# Side-chain substitutions in a minibinder for MraZ

The target was the transcriptional regulator MraZ, from unclassified Betaproteobacteria.

Target sequence: MGGSFHGATVVTLDAKGRLAIPTRHRDALLEHGKTLVLTAHPDGCVVLYPEAEWEPIRAQVQNFPSFHPQASWWKRLLLGFEEHVTPDNAGRILFPAALREHARLERDVRMIGQGRYFELWDSGVWAAKRDAALSGGITPPPGMEDFSL

Starting binder: GPNYTPANRAAIRSMAQSLLDHIRAEDRANGELSPAEREAIIEKNIKPFGFLLLLMFGPVATDEEFARRLRRVFAELAQ

This is the structural model for those sequences.
């Protein structure tokens, strides 16, 4: 019964490090409580979850086998950078400094829906990654070679 | 199968290798792991490794397909 976060929009990080959640997403993001979770993604963005959607993921990540090097690094990123934030009355969250540094956020943040959560990208970093991905051509994911629009 | 790229097959092999190395380290430290104890360690880690694979590559297989592939690679490495 998770949320349906789709689409992309640009939001602005203010001089105090605050970012306003778009009005159209606030009710769904806060449906089960006022707390949102931010953490680091290894691709260089920040992920934003409702706390209720994050809790089962946190439980699984806590069990990652630390003897596996990539499992250990995923734990460091997802649990080590985990921050809980509550929007103010204007729907703004204070974006943690460590996460702003991780994602190289400057001002314009592209907020991209991923079904149950959002990705938050620096707009410049996102534009560069999109351009690089598109220059190589777009093919269906492995196992979906028959996919067409 | 066609859902497994070279990258995610390499990840499964890395998972199986680290699990084997972990079991061998437990054997040296304790000198008493039974076959049932080794199997319990494998079972405990299948789901967490499956979730890690999902995070790295998105959905590539059912949980059953992943478990079979992990166990096969583990068995090959344990030879």

None of these binders was made or tested, so every structure and binding effect below is a prediction.

Step 1. Let's talk about Leu19→Tyr and His22→Leu, both in the binder's first helix. Together they badly hurt predicted binding, and the starting design remained the parent. His22 had rested against the target's Phe67, with Leu19 just grazing it, but the variant could not be placed reliably. Losing one ring and adding another nearby may have spoiled the fit around Phe67.

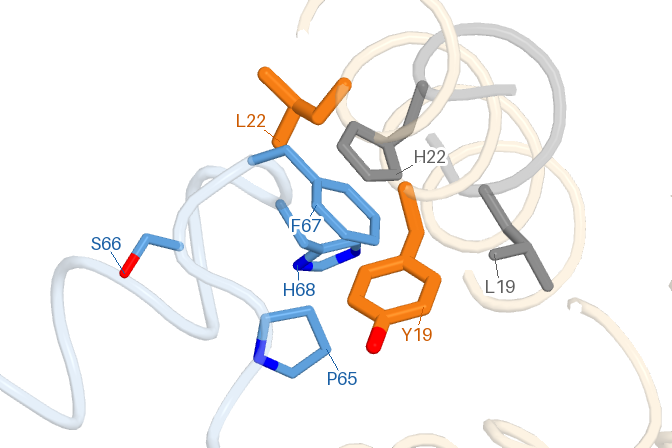
His22→Leu and Leu19→Tyr, overlaid on the parent's pose near target Phe67 and His68, with old side chains gray, new ones orange and target residues blue. Only one of the repeated predictions is pictured each time, with dashes for its possible hydrogen bonds; the discussion ignores those that don't recur across predictions.

Step 2. The variant with Ser18→Leu and Phe49→Ile was predicted to have far lower affinity. Ser18 in the first helix and Phe49 in the second had both met Phe67 and His68 in a target loop, and Phe49 also reached Pro65. No dependable binding mode emerged afterward. Leucine may have crowded the loop, or isoleucine may have covered too little of it.

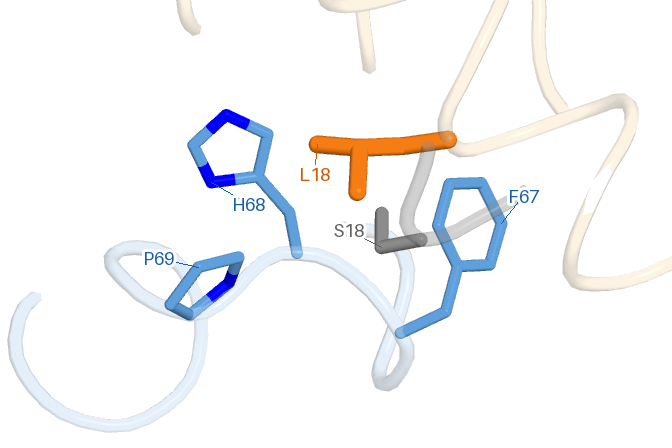
Ser18→Leu beside target Phe67, His68 and Pro69.

Step 3. Applied to the parent, Asn3→Ser, Ser18→Asp and Leu52→Phe strongly disfavored modelled binding. Asn3, in a binder loop, had hardly reached the target, whereas Leu52 in the second helix had nestled among target Phe64, Ala71 and Trp74. The new complex was too uncertain to read, though a larger ring there or a partly buried charge at position 18 could have been costly.

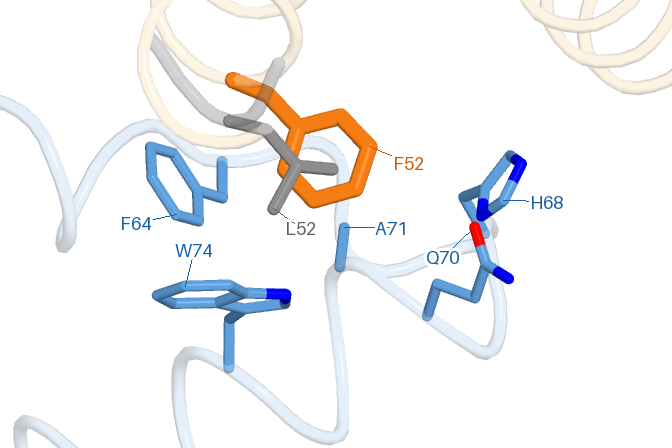
Leu52→Phe among target Phe64, Ala71 and Trp74.

Step 4. Phe49→Met, Leu52→Tyr and Leu55→Val yielded a binder expected to grip the target less firmly than the parent. Tyr52 added target Gln70 to leucine's partners, but Met49 lost target His68 and the shorter Val55 lost target Phe64. The binder's Ser14 also gave up its hydrogen bond to His68. These losses plausibly outweighed the gain.

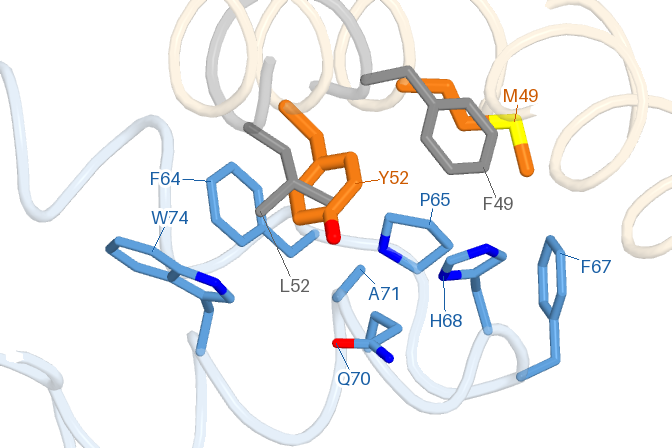
Leu52→Tyr and Phe49→Met with target Phe64, Pro65, Phe67, His68, Gln70 and Trp74.

Step 5. For predicted binding, Ala11→Ser was beneficial, and this variant became the parent. Neither side chain at this first-helix position made steady contact with the target. Farther along the helix, however, Leu19 now settled against target Phe67, so the benefit may have been indirect.

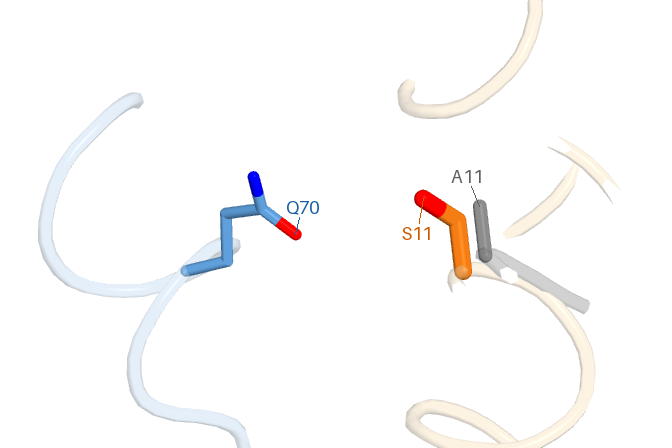
Ala11→Ser shown with target Gln70.

Step 6. When the binder took on Asn3→Thr and Phe49→Leu, the result was a computed improvement in binding, and both were carried forward. In the parent, Asn3 had lain against target Pro142 and Gly143, hydrogen-bonding to the latter's backbone, while Thr3 made no lasting contact. Leu49 kept target Pro65 but lost Phe67 and His68, and the hydrogen bond to His68 passed from the binder's Ser14 to Ser18. With mostly losses on view, the contacts did not explain the gain.

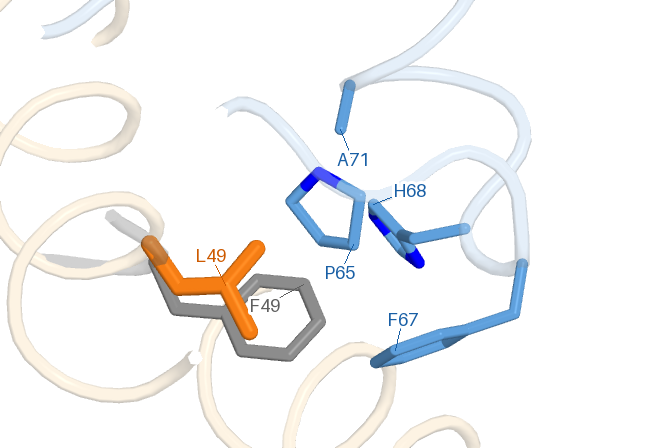
Phe49→Leu near target Pro65, Phe67 and His68.

Step 7. Consider Leu49→Phe on its own. It hurt predicted binding, so the parent kept leucine. The ring regained target Phe67 and His68, and the binder's Asn45 and Pro48 regained target Pro65, although Pro48 slipped off target Phe64. Broader contact did not make a better design in this background.

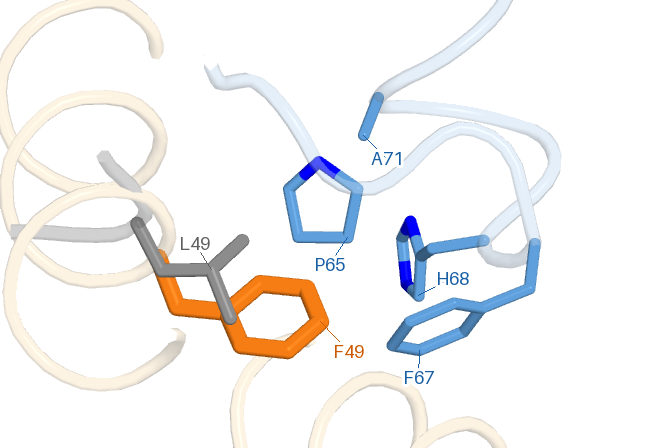
Leu49→Phe near target Pro65, Phe67 and His68.

Step 8. The combination of Ser14→Glu, His22→Leu and Phe51→His was predicted to lower affinity sharply. Phe51, in the second helix, had covered target Ile57, Gln60 and Phe64, a largely nonpolar patch that probably suits a polar histidine less well. The other substitutions lay beside target His68 and Phe67, and with no credible complex, the blame could not be divided.

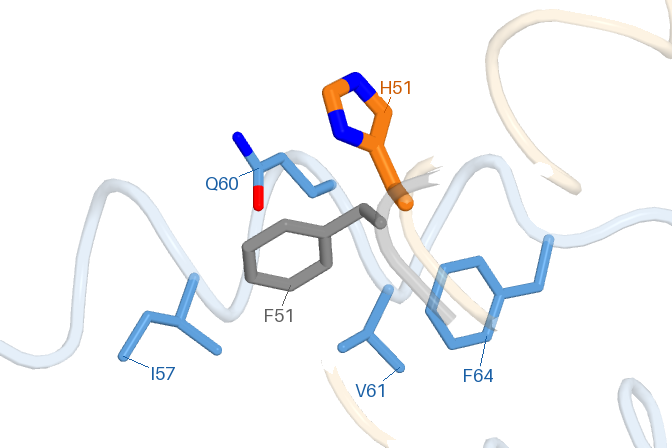
Phe51→His beside target Ile57, Gln60, Val61 and Phe64.

Step 9. Introduced into the parent, Asn8→Gln and Met56→Lys heavily disfavored computed binding. Asn8 had no steady partner, and Gln8 only brushed target Pro142. In the second helix, Lys56 kept methionine's contact with target Trp74 and added a hydrogen bond to target Gln70. That bond may not have repaid the cost of drawing a charged group partly out of water.

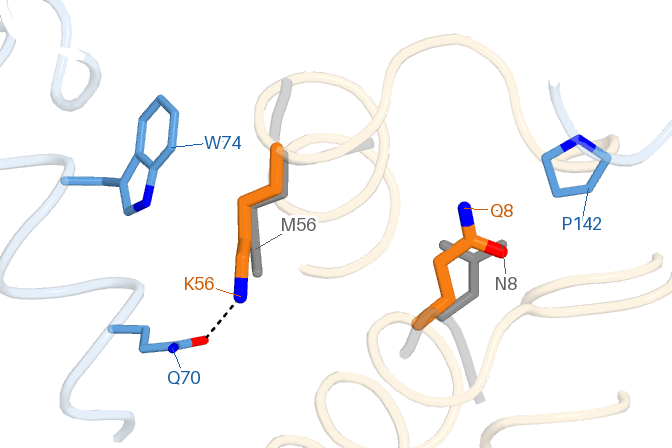
Met56→Lys and Asn8→Gln with target Gln70, Trp74 and Pro142.

Step 10. Leu49→Val and Met56→Tyr gave a binder predicted to hold the target far less firmly. Leu49 had leaned on target Pro65 and Met56 on target Trp74, but their replacements could not be located with confidence. Valine is shorter and less suited to a helix, and tyrosine is bulkier and stiffer than methionine, so either could have disturbed the fit.

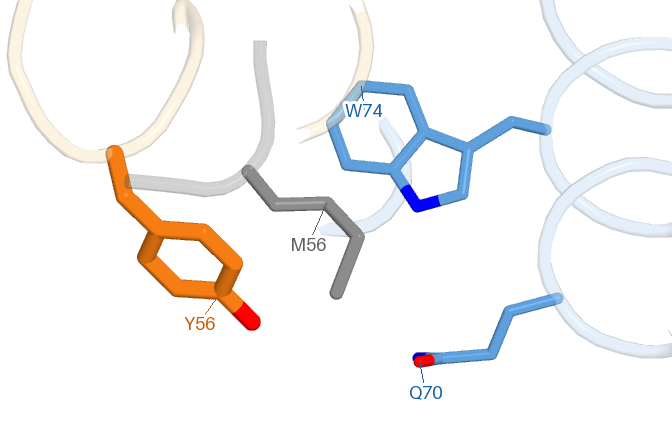
Met56→Tyr, overlaid on the parent's pose beside target Gln70 and Trp74.

Step 11. For modelled binding, Leu19→Lys was very harmful. Leucine had sat against target Phe67, and this substitution alone left the binder without a convincing placement. The likely reason is that this site favors a compact nonpolar side chain over a long, charged one.

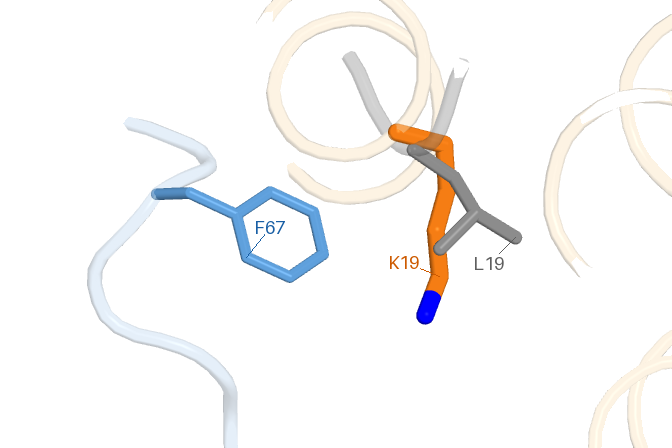
Leu19→Lys, overlaid on the parent's pose beside target Phe67.

Step 12. Had the binder taken on Met15→Gln, His22→Tyr and Asn45→Asp, the expected result would have been a large loss of binding. Met15 had contacted target His68, while His22 and Asn45 met target Phe67 from separate helices. The variant's position was unresolved, perhaps because polarity, bulk and charge all changed around the same loop.

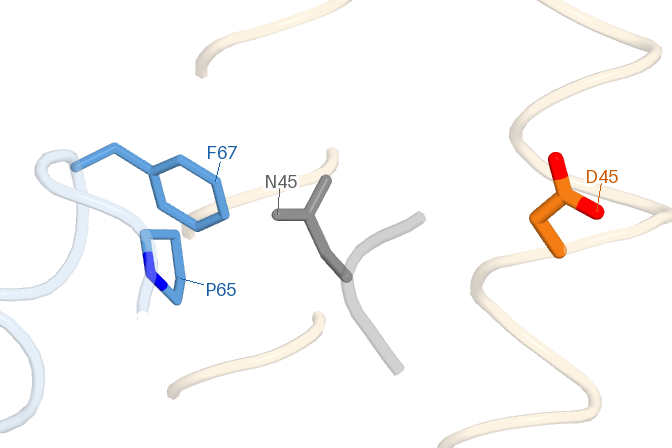
Asn45→Asp, overlaid on the parent's pose near target Pro65 and Phe67.

Step 13. Let's turn to Ser14→Leu and Leu52→Asn. The pair severely hurt predicted binding and gave no trustworthy complex. Ser14 had only skimmed target His68 in this parent, whereas Leu52 had filled the space by target Phe64, Ala71 and Trp74. A polar amide in that greasy spot seems the likelier cause, though it was not tried alone.

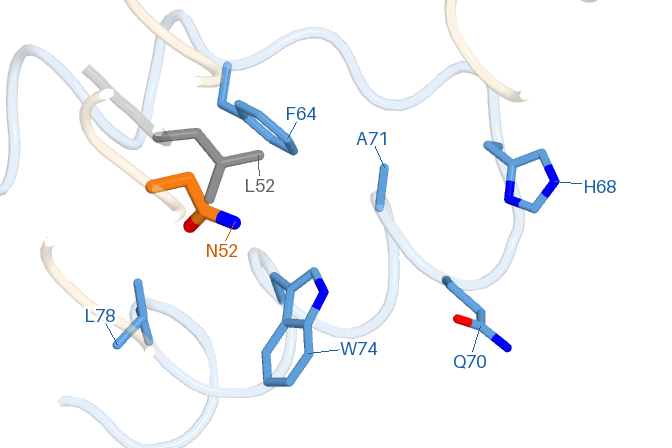
Leu52→Asn among target Phe64, Ala71, Trp74 and Leu78.

Step 14. The variant carrying Asn30→His, Leu49→Phe and Arg69→Glu was computed to enhance affinity, and it became the parent. Phe49 again spanned target Pro65, Phe67 and His68. The binder's Ser14 took back the His68 hydrogen bond from Ser18, and Met56 reached target Gln70. Binder positions 30 and 69, in the first and third helices, had no steady target contact before or after. Since Leu49→Phe alone had hurt in step 7, one or both presumably helped indirectly.

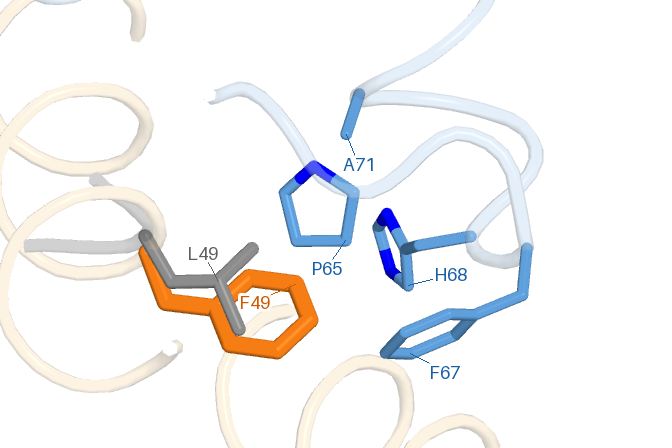
Leu49→Phe with target Pro65, Phe67, His68 and Ala71.

Step 15. Applied to this parent, Ser11→Gln, Asn45→Glu and Thr62→Ser greatly disfavored predicted binding. Where Ser11 had scarcely touched target Gln70, Gln11 hydrogen-bonded to it and to target His68. Glu45 kept asparagine's contacts with target Pro65 and Phe67, and binder loop position 62 stayed out of the interface. The contacts offered no clear cause, although a charge against those nonpolar residues is a candidate.

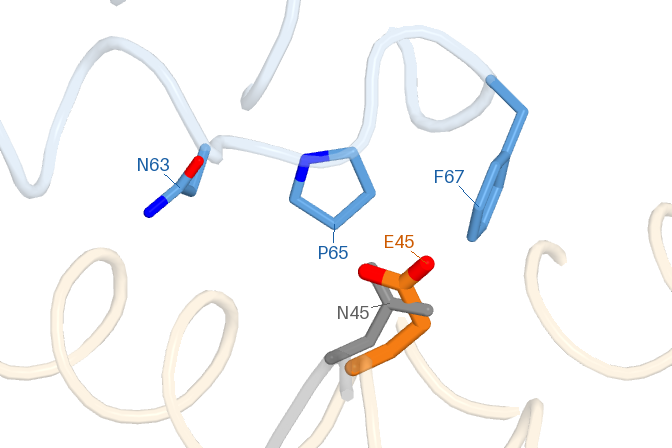
Asn45→Glu near target Asn63, Pro65 and Phe67.

Step 16. His22→Ile produced a binder expected to grip much less firmly than the parent. Isoleucine still touched target Phe67, so contact alone was apparently not enough. Histidine's flat ring may meet that aromatic side chain in a way a branched aliphatic one cannot.

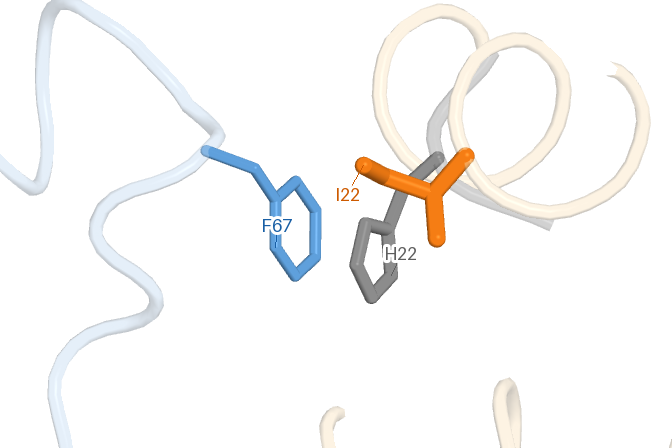
His22→Ile beside target Phe67.

The best design came from step 14 and was predicted to bind far better than the start. It carried Asn3→Thr, Ala11→Ser, Asn30→His and Arg69→Glu, with position 49 back at phenylalanine. None of the changed residues made steady contact with the target.

Final binder: GPTYTPANRASIRSMAQSLLDHIRAEDRAHGELSPAEREAIIEKNIKPFGFLLLLMFGPVATDEEFARELRRVFAELAQ

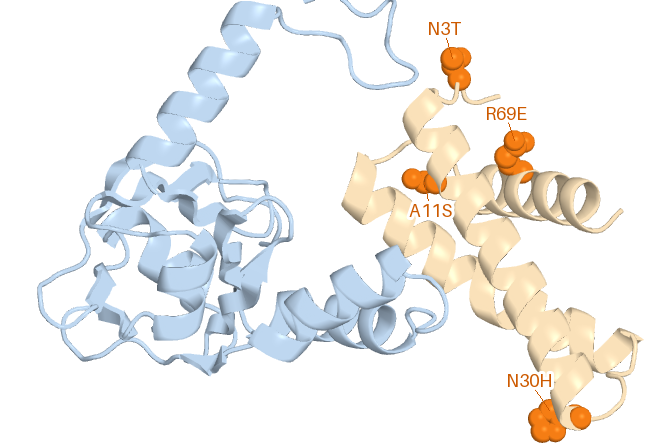
The final complex, with the target pale blue, the binder pale orange and side chains that differ from the start as orange spheres.

The predictions favor a binder that holds the target's Phe64 to His68 loop with two helices. On the binder's first helix, that means a nonpolar Leu19 and a His22 ring against target Phe67, both supported by single substitutions, with Met15 and small serines at 14 and 18 beside target His68. On the second, they favor a neutral Asn45, Pro48, and phenylalanine or leucine at 49, depending on the background. Hydrophobic Phe51, Leu52, Leu55 and Met56 then cover the target surface around Ile57, Phe64 and Trp74.

The predictions argue against new charges on this face, polar replacements at binder positions 51 and 52, and aromatic rings at 52 and 56, though most of that evidence came from combined substitutions. Extra contacts and hydrogen bonds were no guarantee of better predicted binding, and positions outside the interface mattered too.